The target was a bacterial DUF5615 domain-containing protein.

Target sequence: MKFLIDAQLPRRFCDWLALAGHDALHTLDLPMGNRTTDAEIIEFADGQDRIVVTKDDDFVQSHLVHGQPRRLLLVATGNISNRELEILMNKNLLNITTALDTSHYVEVGREKLVCHG

Starting minibinder sequence: QNRVIVHFIIRKRRRKLQDGVREIKAMGLKSKKLLARLIRKLILKVKKVIDEEVAEEEVKVRRRLAQ

All structures and outcomes here were computed, with prediction rather than experiment deciding each comparison.

## Candidate 1: R3→L

The change R3→L fell in a binder loop, where arginine had rested against target N92 and E111 and hydrogen-bonded to the backbone of R110. The candidate was expected to be a stronger binder than the start and became the running best. Leucine gave up the hydrogen bond but kept the packing and extended it to target L88, K112 and L113. Covering those target leucines with a nonpolar side chain probably supplied the gain, although binder I10 lost touch with target L64.

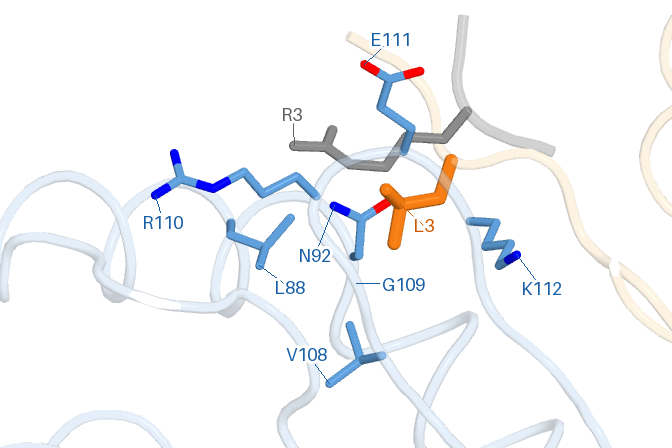
Binder R3→L, with the old side chain in gray, the new one in orange, and target residues including L88, N92, E111 and K112 in blue. These views use one predicted model apiece and draw its polar contacts as dashes; the description keeps to bonds found in a majority of the models.

## Candidate 2: L3→A and Q18→V

L3→A shortened the leucine that lay against target L88, N92 and E111 through L113. Q18→V, in the binder's first helix, replaced a glutamine that touched target V65 and hydrogen-bonded to the backbones of L64 and V65. A far weaker binder was expected, and both changes were dropped.

Alanine stayed against target E111 and K112, with a backbone hydrogen bond to N92, but no longer reached L88 or L113. Valine kept only the packing against V65, and binder R14 lost its hydrogen bond to target H63. Either change could have been responsible.

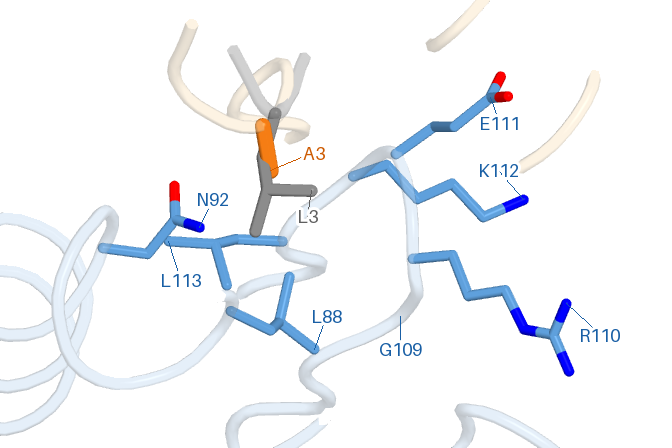
Binder L3→A beside target residues including L88, N92, K112 and L113.

## Candidate 3: V4→W and V54→D

V4→W enlarged a binder strand residue whose backbone paired with target E111 and L113, while V54→D placed a charge where the binder's second helix met target V114. This candidate was expected to bind far more weakly than the running best and was set aside. It could not be placed reliably on the target, so its contacts were unknown. Tryptophan may have crowded the paired strands, or aspartate may have been costly to bury against valine.

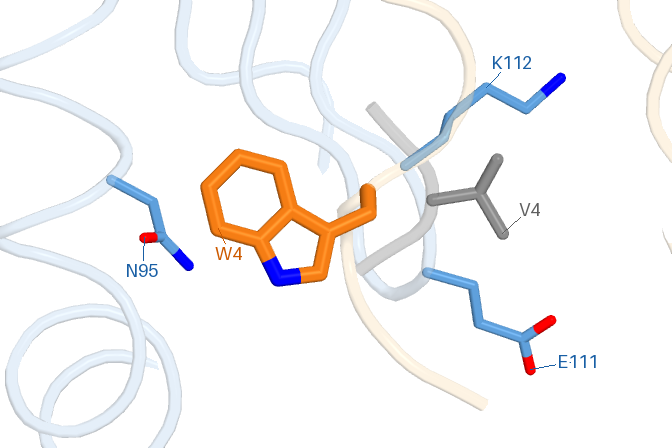
Binder V4→W with target N95, E111 and K112.

## Candidate 4: F8→M and Q18→L

F8→M altered a binder strand residue paired through its backbone with target C115 and G117. Q18→L removed the amide that bonded to the backbones of target L64 and V65. Predicted binding was about the same, and the running best stood.

Methionine preserved the pairing and touched target H116, while leucine lay against V65 without hydrogen bonds. Among other shifts, binder K47 reached target V60 and binder V21 left V65. The glutamine's hydrogen bonds thus seemed dispensable, which pointed to L3→A as the likelier cause of the loss in candidate 2.

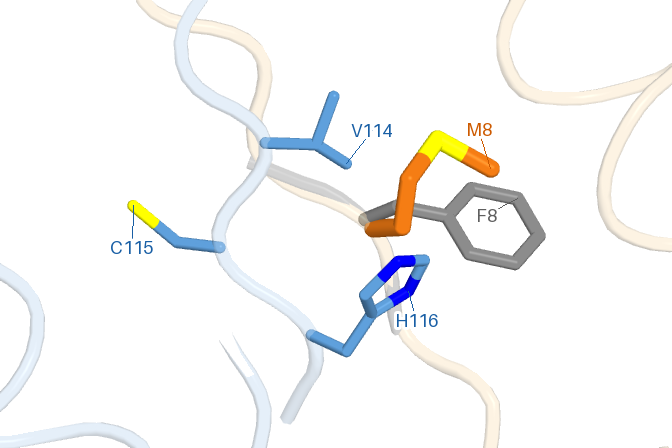
Binder F8→M near target V114, C115 and H116.

## Candidate 5: F8→Y and I9→D

F8→Y added a hydroxyl to the binder residue paired with target C115 and G117, and I9→D made acidic a neighbor that only grazed G117. Together they were expected to give a stronger binder, and both joined L3 in the running best.

Neither position changed its contacts. Elsewhere, binder I10 regained target L64 and binder K47 met target V60. A small adjustment in how the binder sat was possible, but the local contacts did not explain the gain, and neither change could be credited alone.

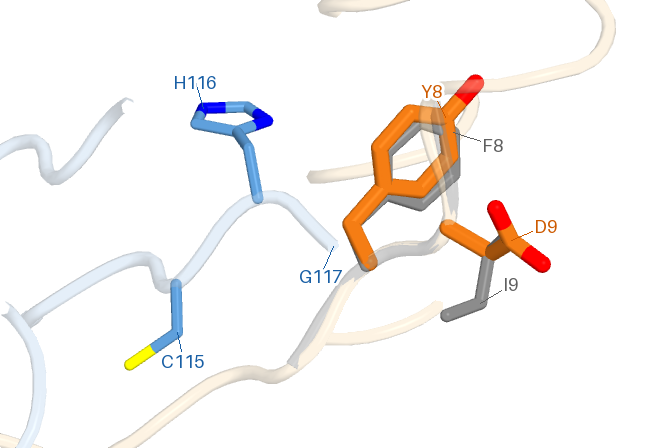
Binder F8→Y and I9→D alongside target C115, H116 and G117.

## Candidate 6: N2→K

N2→K put a positive charge on a binder loop residue that had no lasting contact with the target. The candidate was expected to be neither a stronger nor a weaker binder, so N2 stayed. Lysine merely brushed target N92, apparently finding no partner for its charge, while binder V6 picked up a contact with target K112.

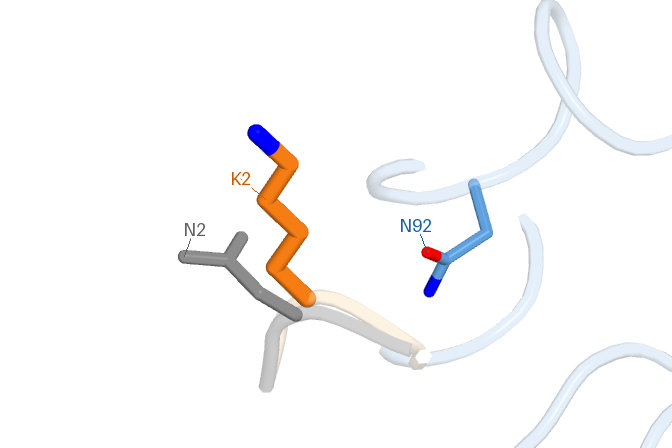
Binder N2→K next to target N92.

## Candidate 7: I43→F

In the binder's second helix, I43→F replaced an isoleucine that leaned on target Q61 and V65. The result was expected to be a stronger binder, and F43 was carried forward.

The ring lay against D57, V60 and Q61 of the target helix. Binder R40 gained a salt bridge to D57 and binder V6 touched target K112, although binder D51 came near the like charge of target E107. The broad aromatic face probably suited this stretch of helix better than a branched side chain, and the salt bridge may have added to the benefit.

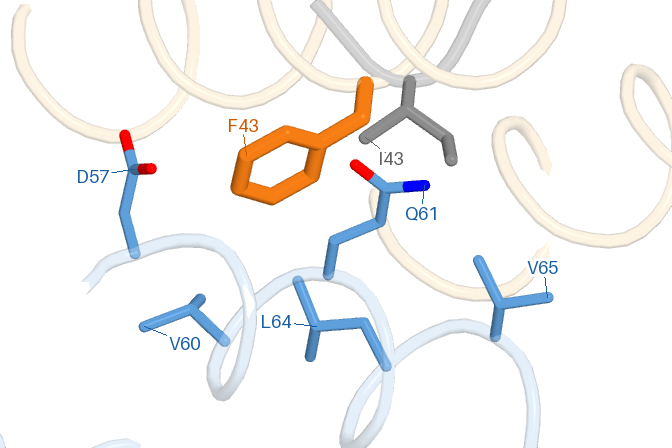
Binder I43→F with target D57, V60, Q61, L64 and V65.

## Candidate 8: Y8→L and F43→L

Y8→L and F43→L exchanged two aromatic binder residues for leucine. The first had paired with target C115 and G117, and the second had covered D57, V60 and Q61. The prediction was for a weaker binder, and neither change was kept.

L8 maintained the backbone pairing, but L43 fell back on target Q61 and V65, as isoleucine had. The salt bridge from binder R40 to target D57 disappeared, as did the contact of binder I10 with target L64. Loss of the ring at position 43 was a plausible cause, though this pair alone could not establish it.

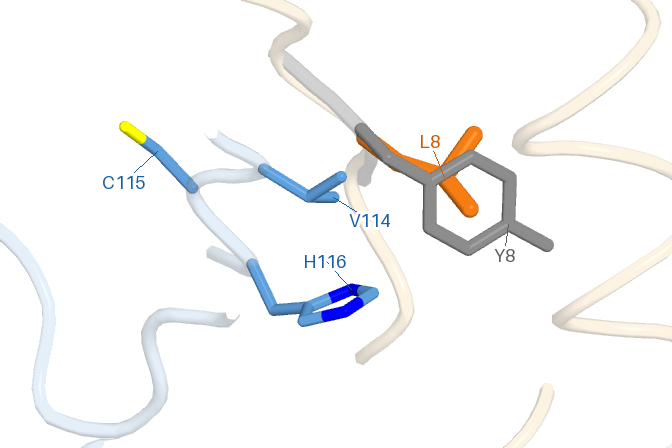
Binder Y8→L beside target V114, C115 and H116.

## Candidate 9: I5→M

I5→M put a flexible side chain in the binder strand where isoleucine had touched target N95. Expected binding stayed level with the running best, which retained I5. Methionine settled against target L113 and C115 instead, apparently trading one patch of packing for another of similar worth.

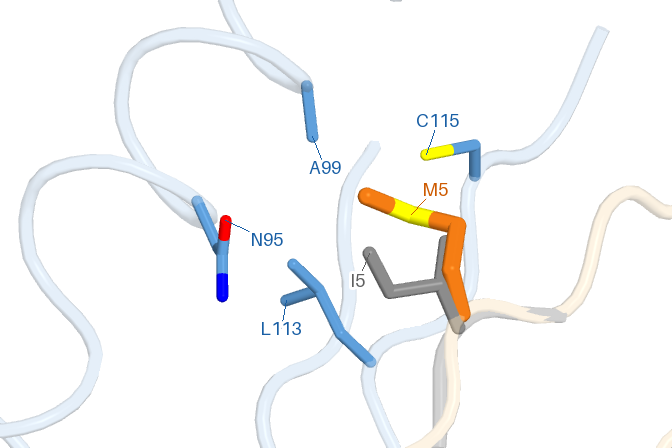
Binder I5→M among target N95, A99, L113 and C115.

## Candidate 10: L3→H

L3→H brought a polar ring to the binder loop, where leucine contacted target L88, N92 and E111 through L113. The candidate was expected to bind about equally well, and L3 remained.

Histidine lost L113 but still reached L88, and it hydrogen-bonded to the backbones of target G109 and R110. These bonds may have offset the lost packing. Contact with L88 distinguished both leucine and histidine from arginine and alanine, suggesting that filling this site mattered more than being strictly nonpolar.

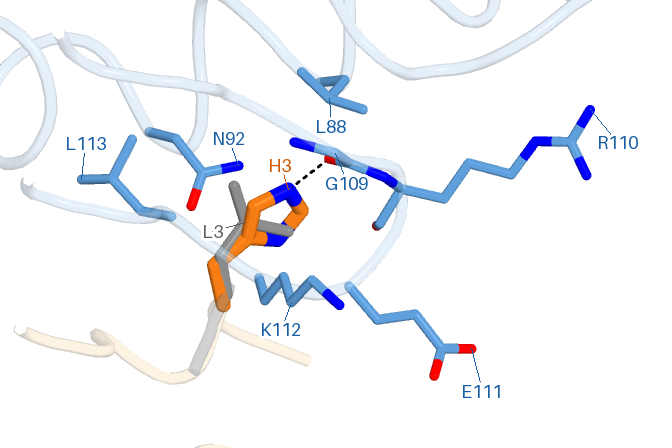
Binder L3→H with target L88, N92 and G109 through L113.

## Candidate 11: H7→K and I10→H

H7→K changed a binder strand residue lying against target C115. I10→H changed a first-helix residue that touched target L64, Y105 and H116 and shared a backbone hydrogen bond with G117. No clear difference in binding was expected, and neither was adopted.

Lysine scarcely reached C115. The new histidine lost L64 and Y105, but stayed against H116 and added hydrogen bonds to it and to G117. Polar contacts may have compensated for nonpolar ones.

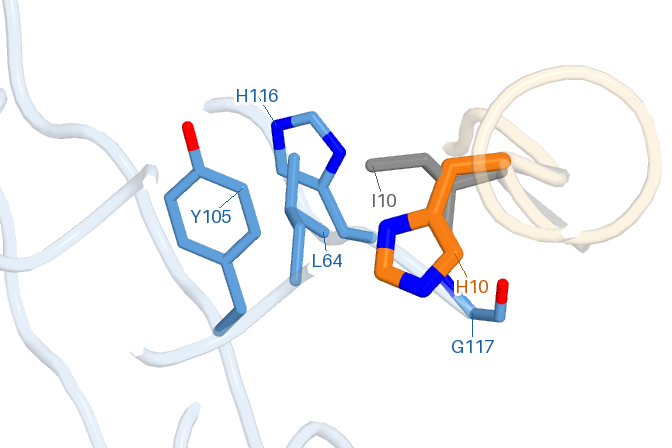
Binder I10→H near target L64, Y105, H116 and G117.

## Candidate 12: D9→E

D9→E lengthened an acidic binder side chain that made only glancing contact with target G117. A comparable binder was expected, leaving the running best unchanged. Glutamate was just as peripheral and carried the same charge, which probably explained the tolerance.

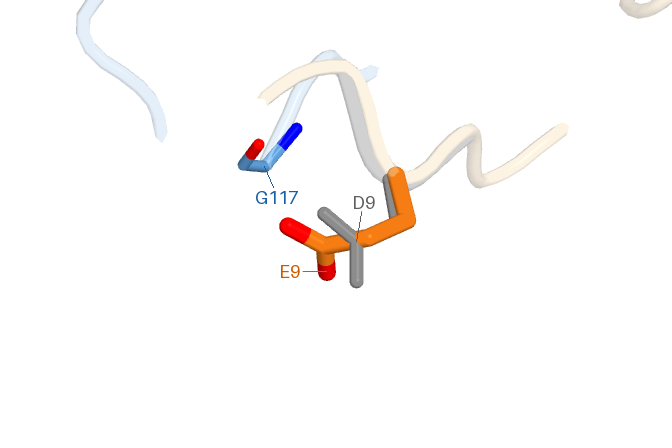
Binder D9→E next to target G117.

## Candidate 13: Y8→L

Y8→L was made alone, at the binder position paired with target C115 and G117. This candidate was expected to bind about as strongly as the running best, and Y8 stayed.

The backbone pairing survived, suggesting that it needed no aromatic side chain. Binder I10 again lost target L64, this time without a predicted penalty. Since candidate 8 differed from this one only by F43→L, its decline could be traced to that change, at least with leucine at position 8.

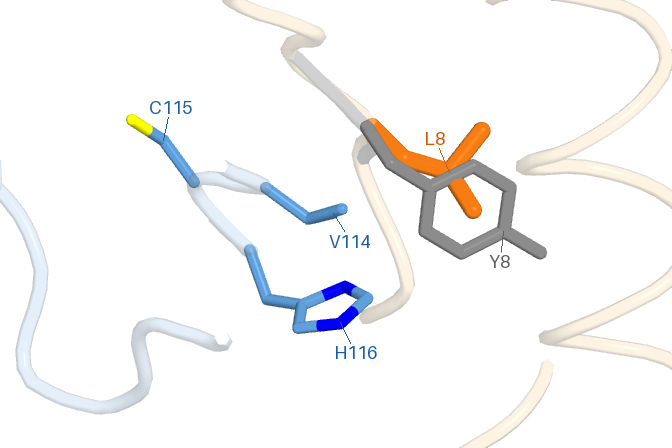
Binder Y8→L with target V114, C115 and H116.

## Candidate 14: I5→T and Y8→S

I5→T and Y8→S put small hydroxyl side chains on the binder strand, where I5 had touched target N95 and Y8 had paired with C115 and G117. Predicted binding was again much the same, and neither change was retained.

Threonine only skimmed target L113 and C115, whereas serine kept the pairing and hydrogen-bonded to H116. Binder R62 lost its salt bridge to target E111. The strand seemed to rely more on its backbone than on these side chains, although opposing effects could have cancelled.

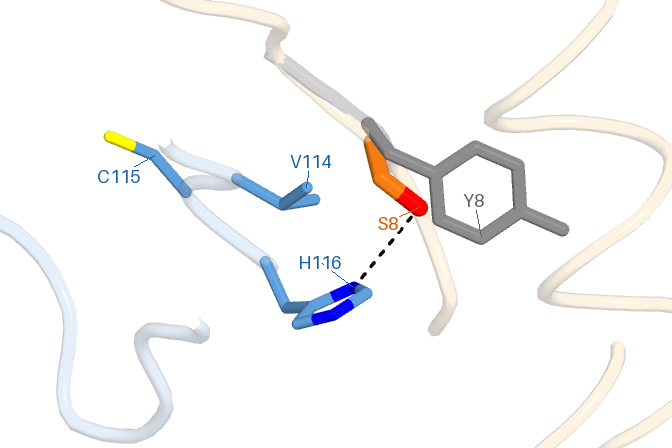
Binder Y8→S alongside target V114, C115 and H116.

## Candidate 15: V21→A

V21→A trimmed a residue in the binder's first helix that rested on target V65. The candidate was expected to be a similar binder, so V21 was kept. Alanine hardly reached V65, implying that this contact contributed little, perhaps because binder L17 also covered that residue.

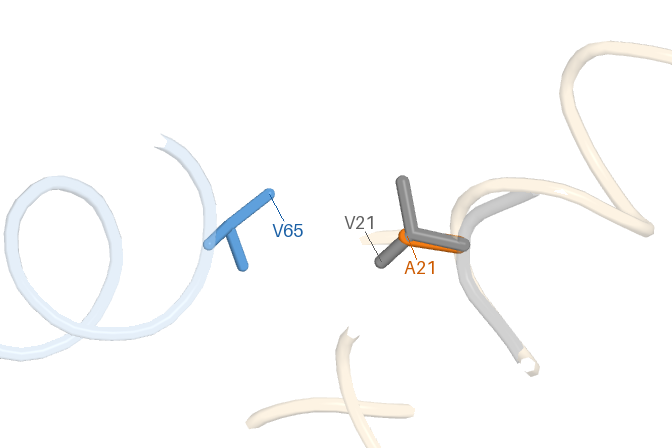
Binder V21→A beside target V65.

## Candidate 16: H7→Q

H7→Q replaced the binder histidine lying against target C115. Binding was expected to be essentially unchanged, and the running best held. Glutamine made the same contact, which apparently did not require a ring.

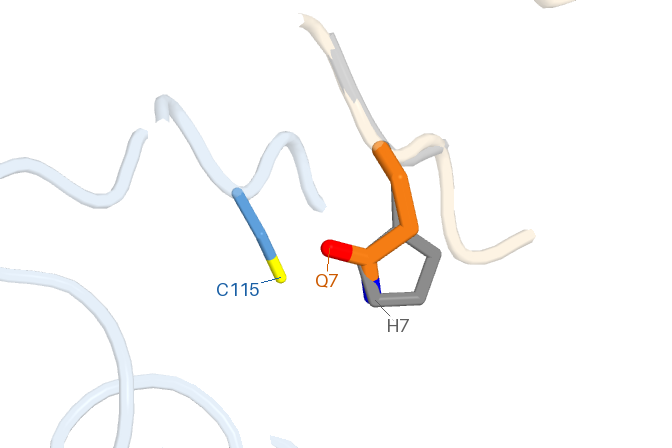
Binder H7→Q next to target C115.

## The overall best and the target's preferences

Candidate 7 was the overall best. It carried R3→L, F8→Y, I9→D and I43→F, had a confidently modelled interface, and was expected to be a far stronger binder than the start.

Final sequence: QNLVIVHYDIRKRRRKLQDGVREIKAMGLKSKKLLARLIRKLFLKVKKVIDEEVAEEEVKVRRRLAQ

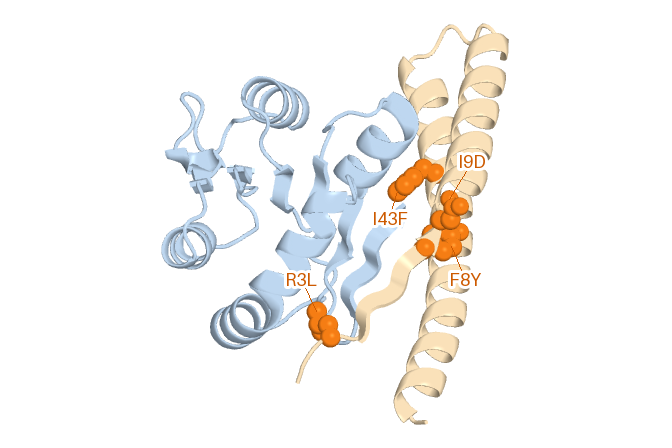
The whole final complex, with the target in pale blue, the binder in pale orange and side chains that differ from the start as orange spheres.

The predictions favored a binder whose strand paired with target E111, L113, C115 and G117 through the backbones of positions 4, 6 and 8, while I10, R14 and L17 covered the patch around target L64 and V65. Side-chain preferences were clearest at binder position 3, where leucine or histidine reached target L88, and position 43, where phenylalanine lay over target D57, V60 and Q61 with binder R40 bridging to D57. Binder Y8 and D9 were favored as a pair, although positions 2, 5, 7, 8, 9, 10 and 21 all tolerated substitutes.

The predictions argued against arginine at binder position 3 and against isoleucine or leucine at 43. Alanine at 3, tryptophan at 4 and aspartate at 54 also seemed best avoided, though each was tried only alongside another change. Valine remained the supported choice at both 4 and 54.